# An antibody interface with a thioredoxin family protein

The target was a thioredoxin family protein from the Bacteroidota/Chlorobiota group: MDVLIIATKDCSHRPILEKKMKEMDVEYTVKYVEDDPETMRKYQIRNSPNLVVNEELVFSPSPDRSLPSDEELKNFINRED

The starting antibody Fv had these heavy (HC) and light (LC) chains, each numbered sequentially: VH: EVQLQESGPSLVKPSQTLSLTCSVTGDPSNVLRWSWIRKFPGNKLEYMGYILIGGSTNYHPSLKSRISITRDTSKNQYYLQLNSVTTEDTATYYCASQPNYVWGAGTTVTVSS VL: DIVLTQSPATLSVTPGDSVSLSCRASQSVSDHLHWYQQKSHESPRLLIKYADTRLSGIPSRFSGSGSGTDFTLSINSVETEDFGMYFCQQRKKGPRTFGGGTKLEIK

This is the structural model for those sequences.
Amino acid sequence: MDVLIIATKDCSHRPILEKKMKEMDVEYTVKYVEDDPETMRKYQIRNSPNLVVNEELVFSPSPDRSLPSDEELKNFINRED
Amino acid sequence: EVQLQESGPSLVKPSQTLSLTCSVTGDPSNVLRWSWIRKFPGNKLEYMGYILIGGSTNYHPSLKSRISITRDTSKNQYYLQLNSVTTEDTATYYCASQPNYVWGAGTTVTVSS
Amino acid sequence: DIVLTQSPATLSVTPGDSVSLSCRASQSVSDHLHWYQQKSHESPRLLIKYADTRLSGIPSRFSGSGSGTDFTLSINSVETEDFGMYFCQQRKKGPRTFGGGTKLEIK
């Protein structure tokens, strides 16, 4: 399983998402929008933070949602086969 | 909380398939993954791989061609298969659950002619 | 693979001594470094997660420190039940890897 957080360097919500990944015992990487324009184009990133699981963008923020819920995170990590 | 117990043969011949079962009792509702770990003679630990509760697997790259981790959720059992074993696969094998960090007692497997 | 090197391989101590066990990573693991204890005839037990966070039920004489590549497990005033093997593990990058262990034994 491949978990990627895509965020701006000054994102206040990225540390919260990282803490949740740690609590779930999930290996993850962080890529910063300022440093990685190829990743930005690949996933069409417009905001921060974003979550990619197995090369699929599963979460992007919206005006009413800055972070996924704990239940959503569990579902993204433990998808049915 | 969960309890884990490994079972299977204690002796396997080279070139055969090692098959182990992890039997789970108790409440697994906070478990997200089931892992297999082995400890070689000389106290070296290797994380072999895991299966998520949704069925997706992840394997150590050095084992990827020989390993299979599967499950039967109706029996609360998780299985390890390791094909084409050699004497270098002699180890104590553990199953473990995360993120609650519970381990089974371990089962020792010797690969010998 | 990220290699974890533990030192020393063996520590011989008297109960009441204070000790430090070292774990060094071949590349940065940030704070994704964990410590396990394995006593004779037991399965491994997680003591410290994320470099410095002690699990519930673990005695306060155990503490962890470090980040990046250099990590330490400290045992203040070793007790007789503390003898056994100690392993570090990284979970920053797959595959998850363990150090070679430090044996804590009675002098």
């Amino acid at each position: 399983m491949d978990v990627l957080i895509i965020a701006t360097k000054d994102c206040s919500h990225r540390p919260i998402l990282e803490k949740k990944m740690k609590e779930m015992d999930v290996e993850y990487t962080v890529k910063y929008v300022e440093d990685d324009p190829e990743t930005m184009r690949k996933y069409q990133i417009r905001n921060s933070p974003n979550l990619v699981v197995n090369e699929e963008l599963v979460f992007s923020p919206s005006p009413d949602r800055s972070l996924p819920s704990d239940e959503e995170l569990k579902n993204f990590i433990n998808r049915e086969d | 909380e969960v309890q884990l117990q490994e079972s299977g043969p204690s002796l396997v011949k080279p070139s055969q398939t090692l098959s182990l079962t992890c039997s789970v009792t108790g409440d697994p509702s906070n478990v997200l993954r089931w892992s297999w770990i082995r400890k070689f003679p000389g106290n070296k630990l290797e994380y072999m791989g895991y299966i998520l509760i949704g069925g997706s697997t992840n394997y150590h790259p050095s084992l990827k061609s020989r390993i299979s981790i599967t499950r039967d959720t109706s029996k609360n059992q998780y299985y390890l298969q390791l094909n084409s074993v050699t004497t270098e696969d002699t180890a104590t094998y553990y199953c473990a659950s995360q993120p609650n960090y519970v381990w089974g007692a371990g089962t020792t497997v010797t690969v010998s002619s | 693979d990220i290699v974890l090197t533990q030192s020393p391989a063996t520590l011989s101590v008297t109960p009441g001594d204070s000790v430090s066990l070292s774990c060094r990573a071949s590349q940065s693991v940030s704070d994704h470094l964990h410590w396990y204890q394995q006593k004779s005839h037991e399965s491994p037990r997680l003591l410290i997660k994320y470099a410095d966070t002690r699990l519930s039920g673990i005695p306060s004489r155990f503490s962890g420190s470090g980040s990046g590549t250099d990590f330490t497990l400290s045992i203040n005033s070793v007790e007789t039940e503390d003898f056994g093997m100690y392993f570090c593990q990284q979970r920053k990058k797959g595959p998850r890897t363990f150090g070679g262990g430090t044996k804590l034994e009675i002098k």

All structures and binding effects described here were predicted by computation, not measured.

## The loops facing target Met1, Lys22 and Met24

The first design carried HC L32N, and its predicted affinity was far lower than that of the starting antibody. In CDR-H1, Leu32 had rested against Met24 and Lys74, both in target helices. The mutant gave no reliable pose, but a polar amide was probably a poor substitute for leucine against these long side chains.

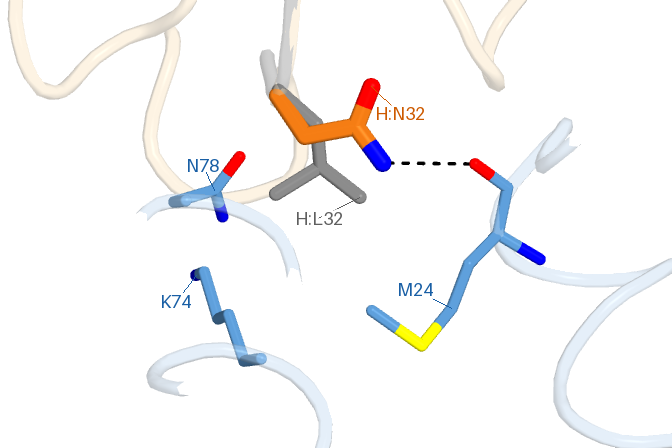
HC L32N is shown near target Met24, Lys74 and Asn78, with the old side chain gray, the new one orange and target residues blue. In every panel, a dashed line is a polar contact in that particular model; the text follows the consensus of the predictions, so the two can differ.

LC D31Q, in CDR-L1, was predicted to diminish binding sharply. Asp31 had formed a salt bridge with target Lys22, which neutral glutamine cannot reproduce. Loss of that charge pair was a plausible cause, although this mutant could not be placed confidently on the target. The starting antibody remained the current lead.

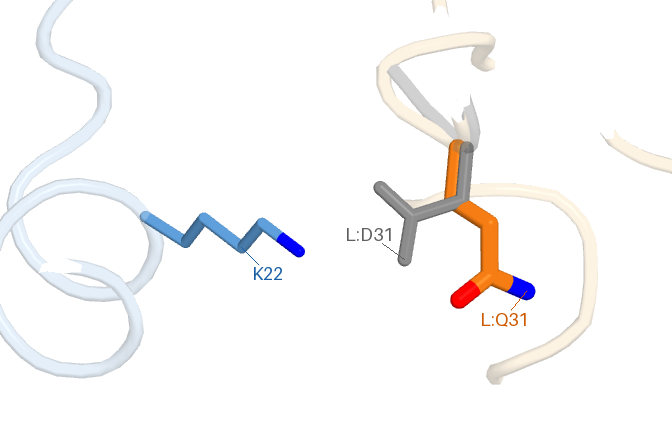
LC D31Q is overlaid on the earlier design's pose beside target Lys22.

With HC L52Y/I53H in CDR-H2, predicted binding was essentially unchanged. Tyr52 kept leucine's contact with target Met1 and also reached Ile77, whereas His53 only grazed Asn78, against which isoleucine had packed. HC Arg71 gained a salt bridge to target Glu80. Gains and losses may have cancelled, and the pair was not retained.

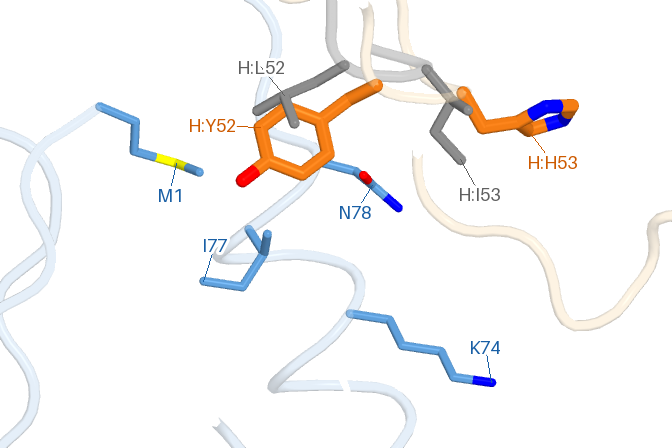
HC L52Y/I53H is shown with target Met1, Lys74, Ile77 and Asn78.

LC Y50L also left predicted affinity about where it was, and was set aside. In CDR-L2, Tyr50 had both packed against target Lys22 and hydrogen-bonded to its backbone. Leucine preserved only the packing, while LC Arg91 gained a hydrogen bond to the backbone of target Val26. Tyrosine's own hydrogen bond thus appeared dispensable.

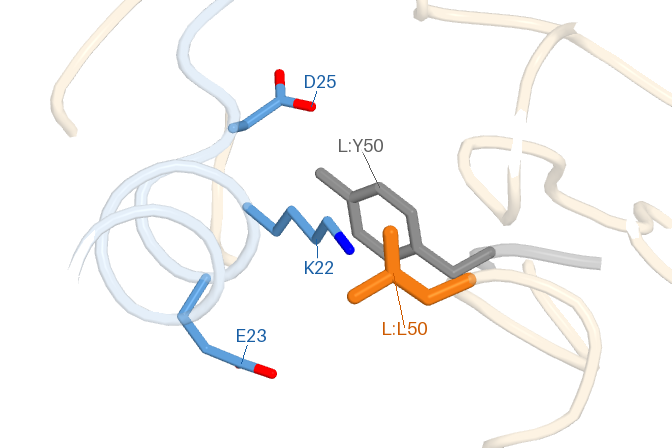
LC Y50L is shown with target Lys22, Glu23 and Asp25.

## CDR-H2 and the flanking contacts

Predicted affinity increased greatly with HC L52N. Leucine had leaned on target Met1, whereas asparagine lay against Asn78, in the target's C-terminal loop. A compact polar side chain probably suited this stretch, with its amide and exposed backbone groups, better than a hydrophobic one. This design became the current lead.

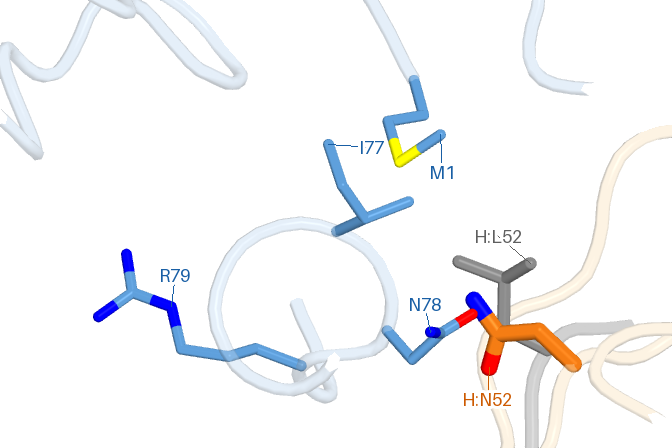
HC L52N is shown with target Met1, Ile77, Asn78 and Arg79.

When HC L32N was made on this new background, predicted binding was strongly reduced. This time contacts could be assigned: Asn32 hydrogen-bonded to the backbone of target Met24 but lacked leucine's packing against Met24 and Lys74. LC His32 also lost contact with target Lys22. A new hydrogen bond apparently could not repay the loss of nonpolar contact.

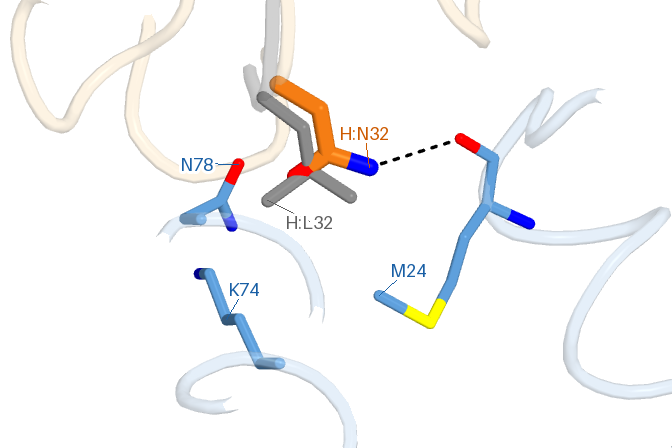
HC L32N is shown beside target Met24, Lys74 and Asn78.

HC N52F gave a much lower predicted affinity than the current lead. Phenylalanine left target Asn78 for Met1, the partner leucine had used. HC Arg33 gained a salt bridge to target Asp25, but HC Tyr101 stopped packing on Asp25 and LC His32 on Lys22. Together with the leucine and tyrosine designs, this suggested that position 52 did more by engaging Asn78 than by covering Met1.

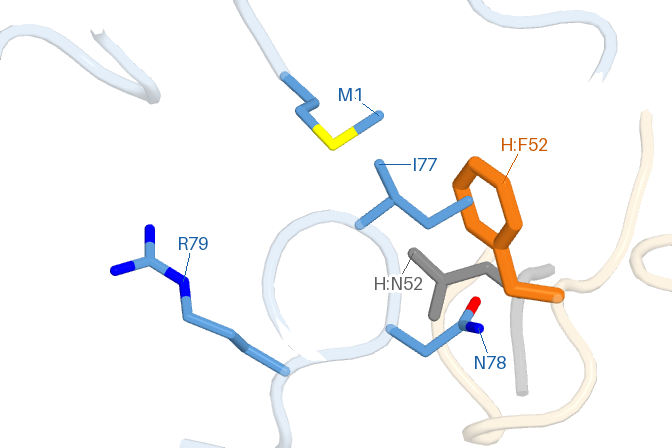
HC N52F is shown with target Met1, Ile77, Asn78 and Arg79.

For HC G54T, predicted binding was about the same. The backbone of Gly54, in CDR-H2, had hydrogen-bonded to that of target Asn78. Threonine also bonded to the Asn78 backbone and added some packing. There seemed to be room for a side chain but no clear benefit, so glycine stayed.

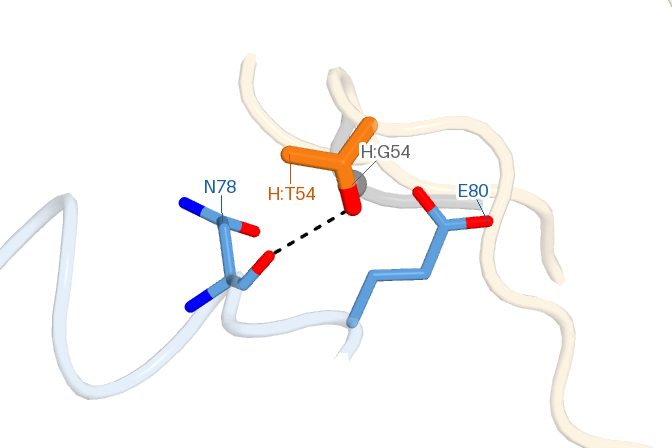
HC G54T is shown with target Asn78 and Glu80.

LC Y50Q was predicted to diminish binding greatly. Like leucine earlier, glutamine still touched target Lys22 but lost the backbone hydrogen bond. HC Arg33 also shifted, trading its salt bridge with target Glu27 for one with Asp25 and a hydrogen bond to the Met24 backbone. Since leucine had been tolerated, albeit on the starting background, the likelier shortcoming was glutamine's polarity against the hydrocarbon stem of Lys22.

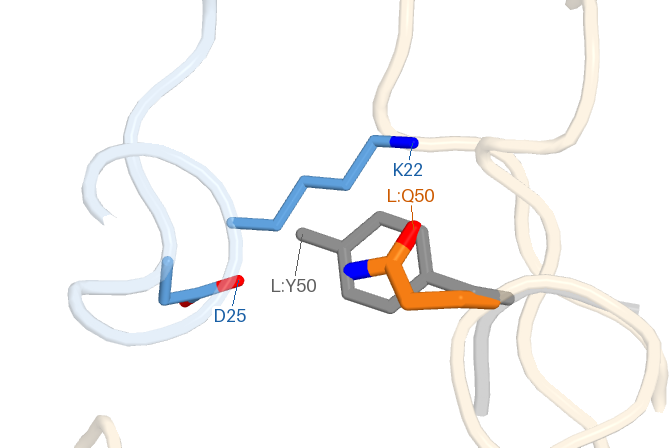
LC Y50Q is shown with target Lys22 and Asp25.

HC G55R made little difference to predicted affinity and was not kept. Neither glycine nor arginine at this CDR-H2 position held a lasting contact with the target, so the added charge found no steady partner. LC His32 again lost its packing on target Lys22, suggesting that this contact mattered little.

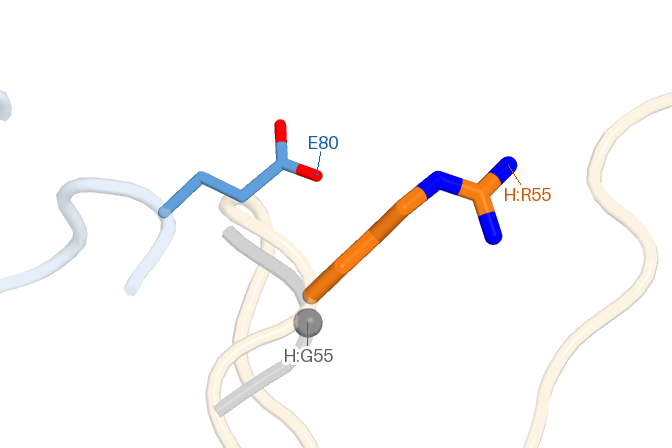
HC G55R is shown with target Glu80.

## The CDR3 loops at target Asp25 and Glu27

Predicted affinity decreased with LC R96K. In CDR-L3, Arg96 had formed salt bridges with target Asp25 and Glu27 and hydrogen-bonded to the Asp25 backbone. Lysine engaged only Glu27. HC Tyr101 gained a hydrogen bond to Asp25, and the LC His32 contact with Lys22 disappeared. Arginine's broad guanidinium group could probably span both acidic residues in a way that lysine's single amino group could not.

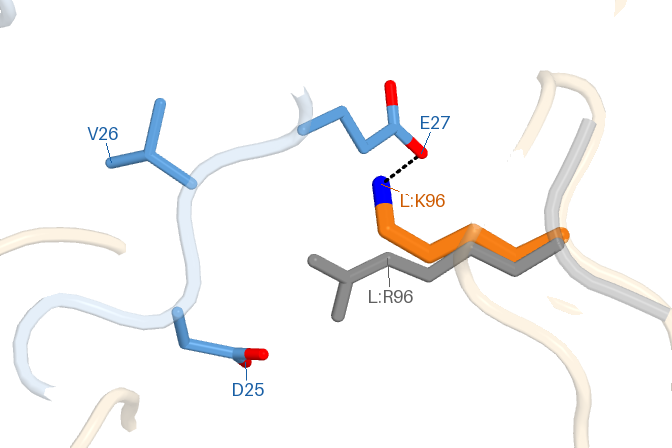
LC R96K is shown with target Asp25, Val26 and Glu27.

HC Y101E, in CDR-H3, was predicted to boost binding, and this design became the current lead. Tyrosine had packed against target Asp25, and glutamate put a like charge near it, which would normally be unfavorable. LC Lys92 gained a hydrogen bond to the backbone of target Tyr28, while LC His32 and Arg91 lost packing on Lys22 and Asp25, respectively. These contacts did not readily explain the improvement.

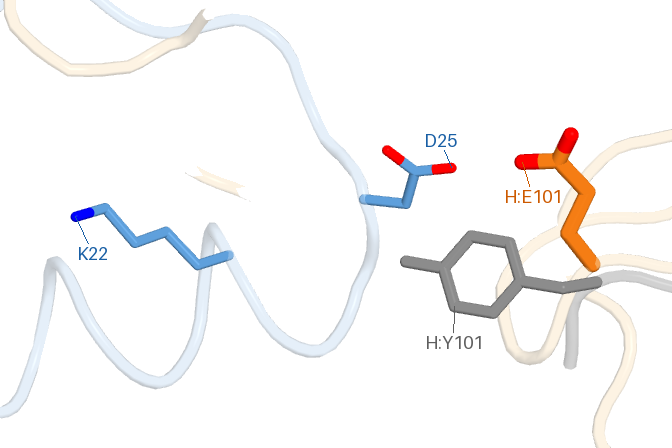
HC Y101E is shown with target Lys22 and Asp25.

## CDR-H2 at the target's C-terminal loop

With HC G54D, predicted binding was greatly reduced. In the current lead, Gly54 only brushed target Asn78 and Glu80. Aspartate packed on Asn78, but HC Asn52 lost its own contact there, and HC Ser56 lost a hydrogen bond to the Arg79 backbone. HC Arg33 again moved from Glu27 to Asp25 and Met24. A negative charge near the target's Glu80 and Asp81 may have unsettled the loop.

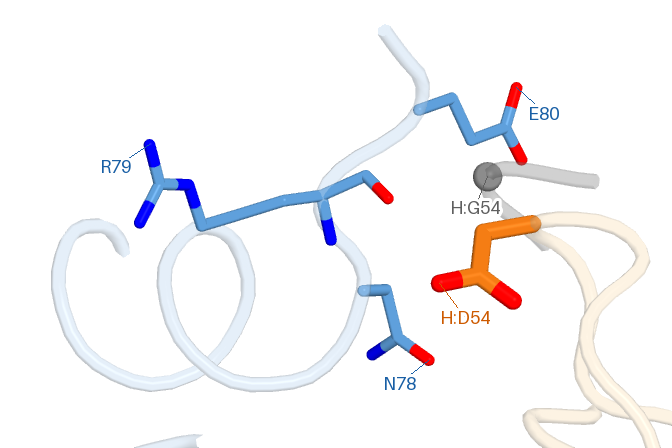
HC G54D is shown with target Asn78, Arg79 and Glu80.

HC G54Y left predicted binding roughly unchanged and was not adopted. Tyrosine packed on target Asn78 and hydrogen-bonded to Asn75, while HC Asn52 gained a bond to the Asn78 backbone. In exchange, HC Ile53 lost its packing on Asn78, and HC Ser56 and LC Lys92 lost their bonds to the target backbone. With both threonine and tyrosine tolerated, aspartate's problem looked more like charge than size.

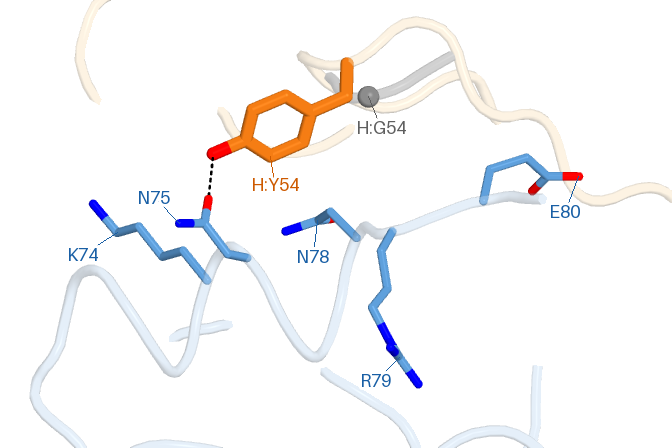
HC G54Y is shown with target Lys74, Asn75, Asn78, Arg79 and Glu80.

## CDR-H3 and the surrounding loops

Predicted affinity was far lower for HC Q98Y/P99A. In CDR-H3, Gln98 had lightly touched target Asp25, and Pro99 had packed against Met24. No dependable pose emerged for the mutant. Removing proline may have cost packing and loop rigidity, or tyrosine may have been too bulky, but the two effects could not be separated.

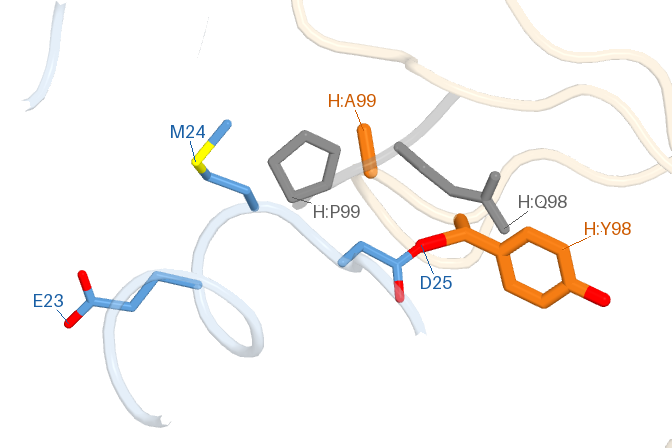
HC Q98Y/P99A is shown with target Glu23, Met24 and Asp25.

Combining HC Q98E with LC D52S also caused a large decrease in predicted affinity. Glu98 lost glutamine's slight contact with target Asp25, and LC position 52, in CDR-L2, had no stable target contact before or after. HC Arg33 gained a bond to the Met24 backbone and HC Pro99 packed on Asp25, but the salt bridges from HC Arg33 to Glu27 and LC Arg96 to Asp25 disappeared. Those losses were a plausible cause, though neither mutation could be singled out.

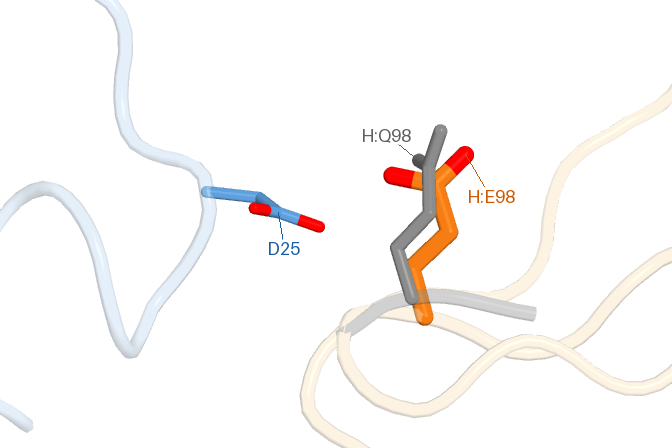
HC Q98E is shown with target Asp25.

Predicted binding was improved by HC S56G together with LC G94L, and both entered the current lead. In CDR-H2, Gly56 gave up serine's hydrogen bond to the target Arg79 backbone and only skimmed Arg79, Glu80 and Asp81, but HC Asn52 now bonded to that backbone. In CDR-L3, Leu94 packed against target Glu27, which glycine had hardly reached, and LC Arg91 regained its packing on Asp25. Either mutation, or both, could have supplied the gain.

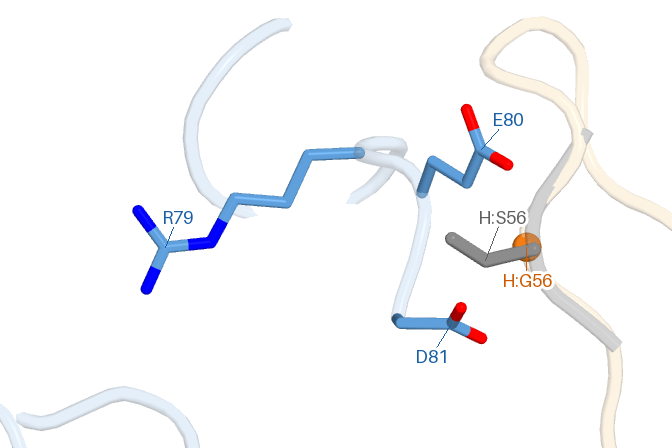
HC S56G is shown with target Arg79, Glu80 and Asp81.

On its own, HC Q98E lowered predicted affinity. In the current lead, Gln98 hydrogen-bonded to target Asp25, and glutamate replaced that bond with a nearby like charge. LC Arg96 lost its salt bridge to Asp25, LC Arg91 lost its packing there, and HC Arg33 left Glu27 for Met24 and Asp25. The salt bridges lost were the same as in the earlier Q98E design, suggesting that an acid here disturbed the network around Asp25.

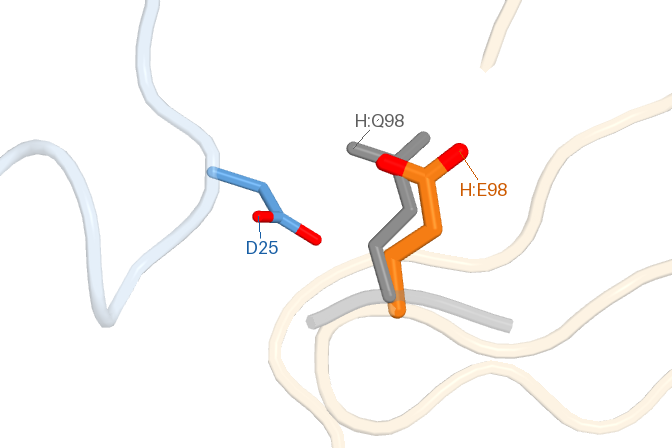
HC Q98E is shown beside target Asp25.

## The interface as a whole

The best design combined HC L52N/S56G/Y101E with LC G94L. Its interface was modelled with confidence, and its predicted affinity was far higher than at the start.

Its sequences were: VH: EVQLQESGPSLVKPSQTLSLTCSVTGDPSNVLRWSWIRKFPGNKLEYMGYINIGGGTNYHPSLKSRISITRDTSKNQYYLQLNSVTTEDTATYYCASQPNEVWGAGTTVTVSS VL: DIVLTQSPATLSVTPGDSVSLSCRASQSVSDHLHWYQQKSHESPRLLIKYADTRLSGIPSRFSGSGSGTDFTLSINSVETEDFGMYFCQQRKKLPRTFGGGTKLEIK

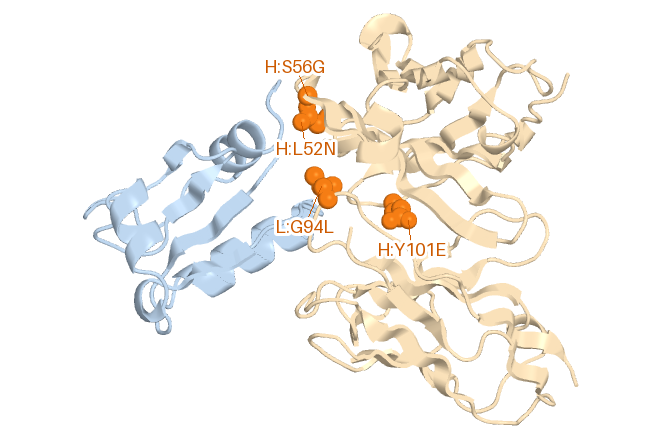
The final complex is shown with the target pale blue, the binder pale orange and side chains that differ from the start as orange spheres.

The predictions favored positive side chains against the target's acidic Asp25 and Glu27. LC Arg96 bridged both and did better than lysine, supported by LC Arg91 at Asp25 and HC Arg33 at Glu27. Neutral HC Gln98 suited Asp25 better than glutamate. HC Glu101 was a favorable but unexplained exception, so charge had to be judged position by position.

Along the target's helices, the models favored nonpolar packing: HC Leu32 against Met24 and Lys74, and tyrosine or leucine at LC 50 against Lys22, whose charge was met by LC Asp31. HC Pro99 also covered Met24, though it was never tested alone. At the target's C-terminal loop, they favored a small polar residue at HC 52, where asparagine engaged Asn78 and the Arg79 backbone, and an uncharged residue at HC 54. HC Gly56 and LC Leu94 were supported only as a pair.

The predictions argued against amides at HC 32, LC 31 and LC 50, large hydrophobic residues at HC 52, and acids at HC 54 or HC 98.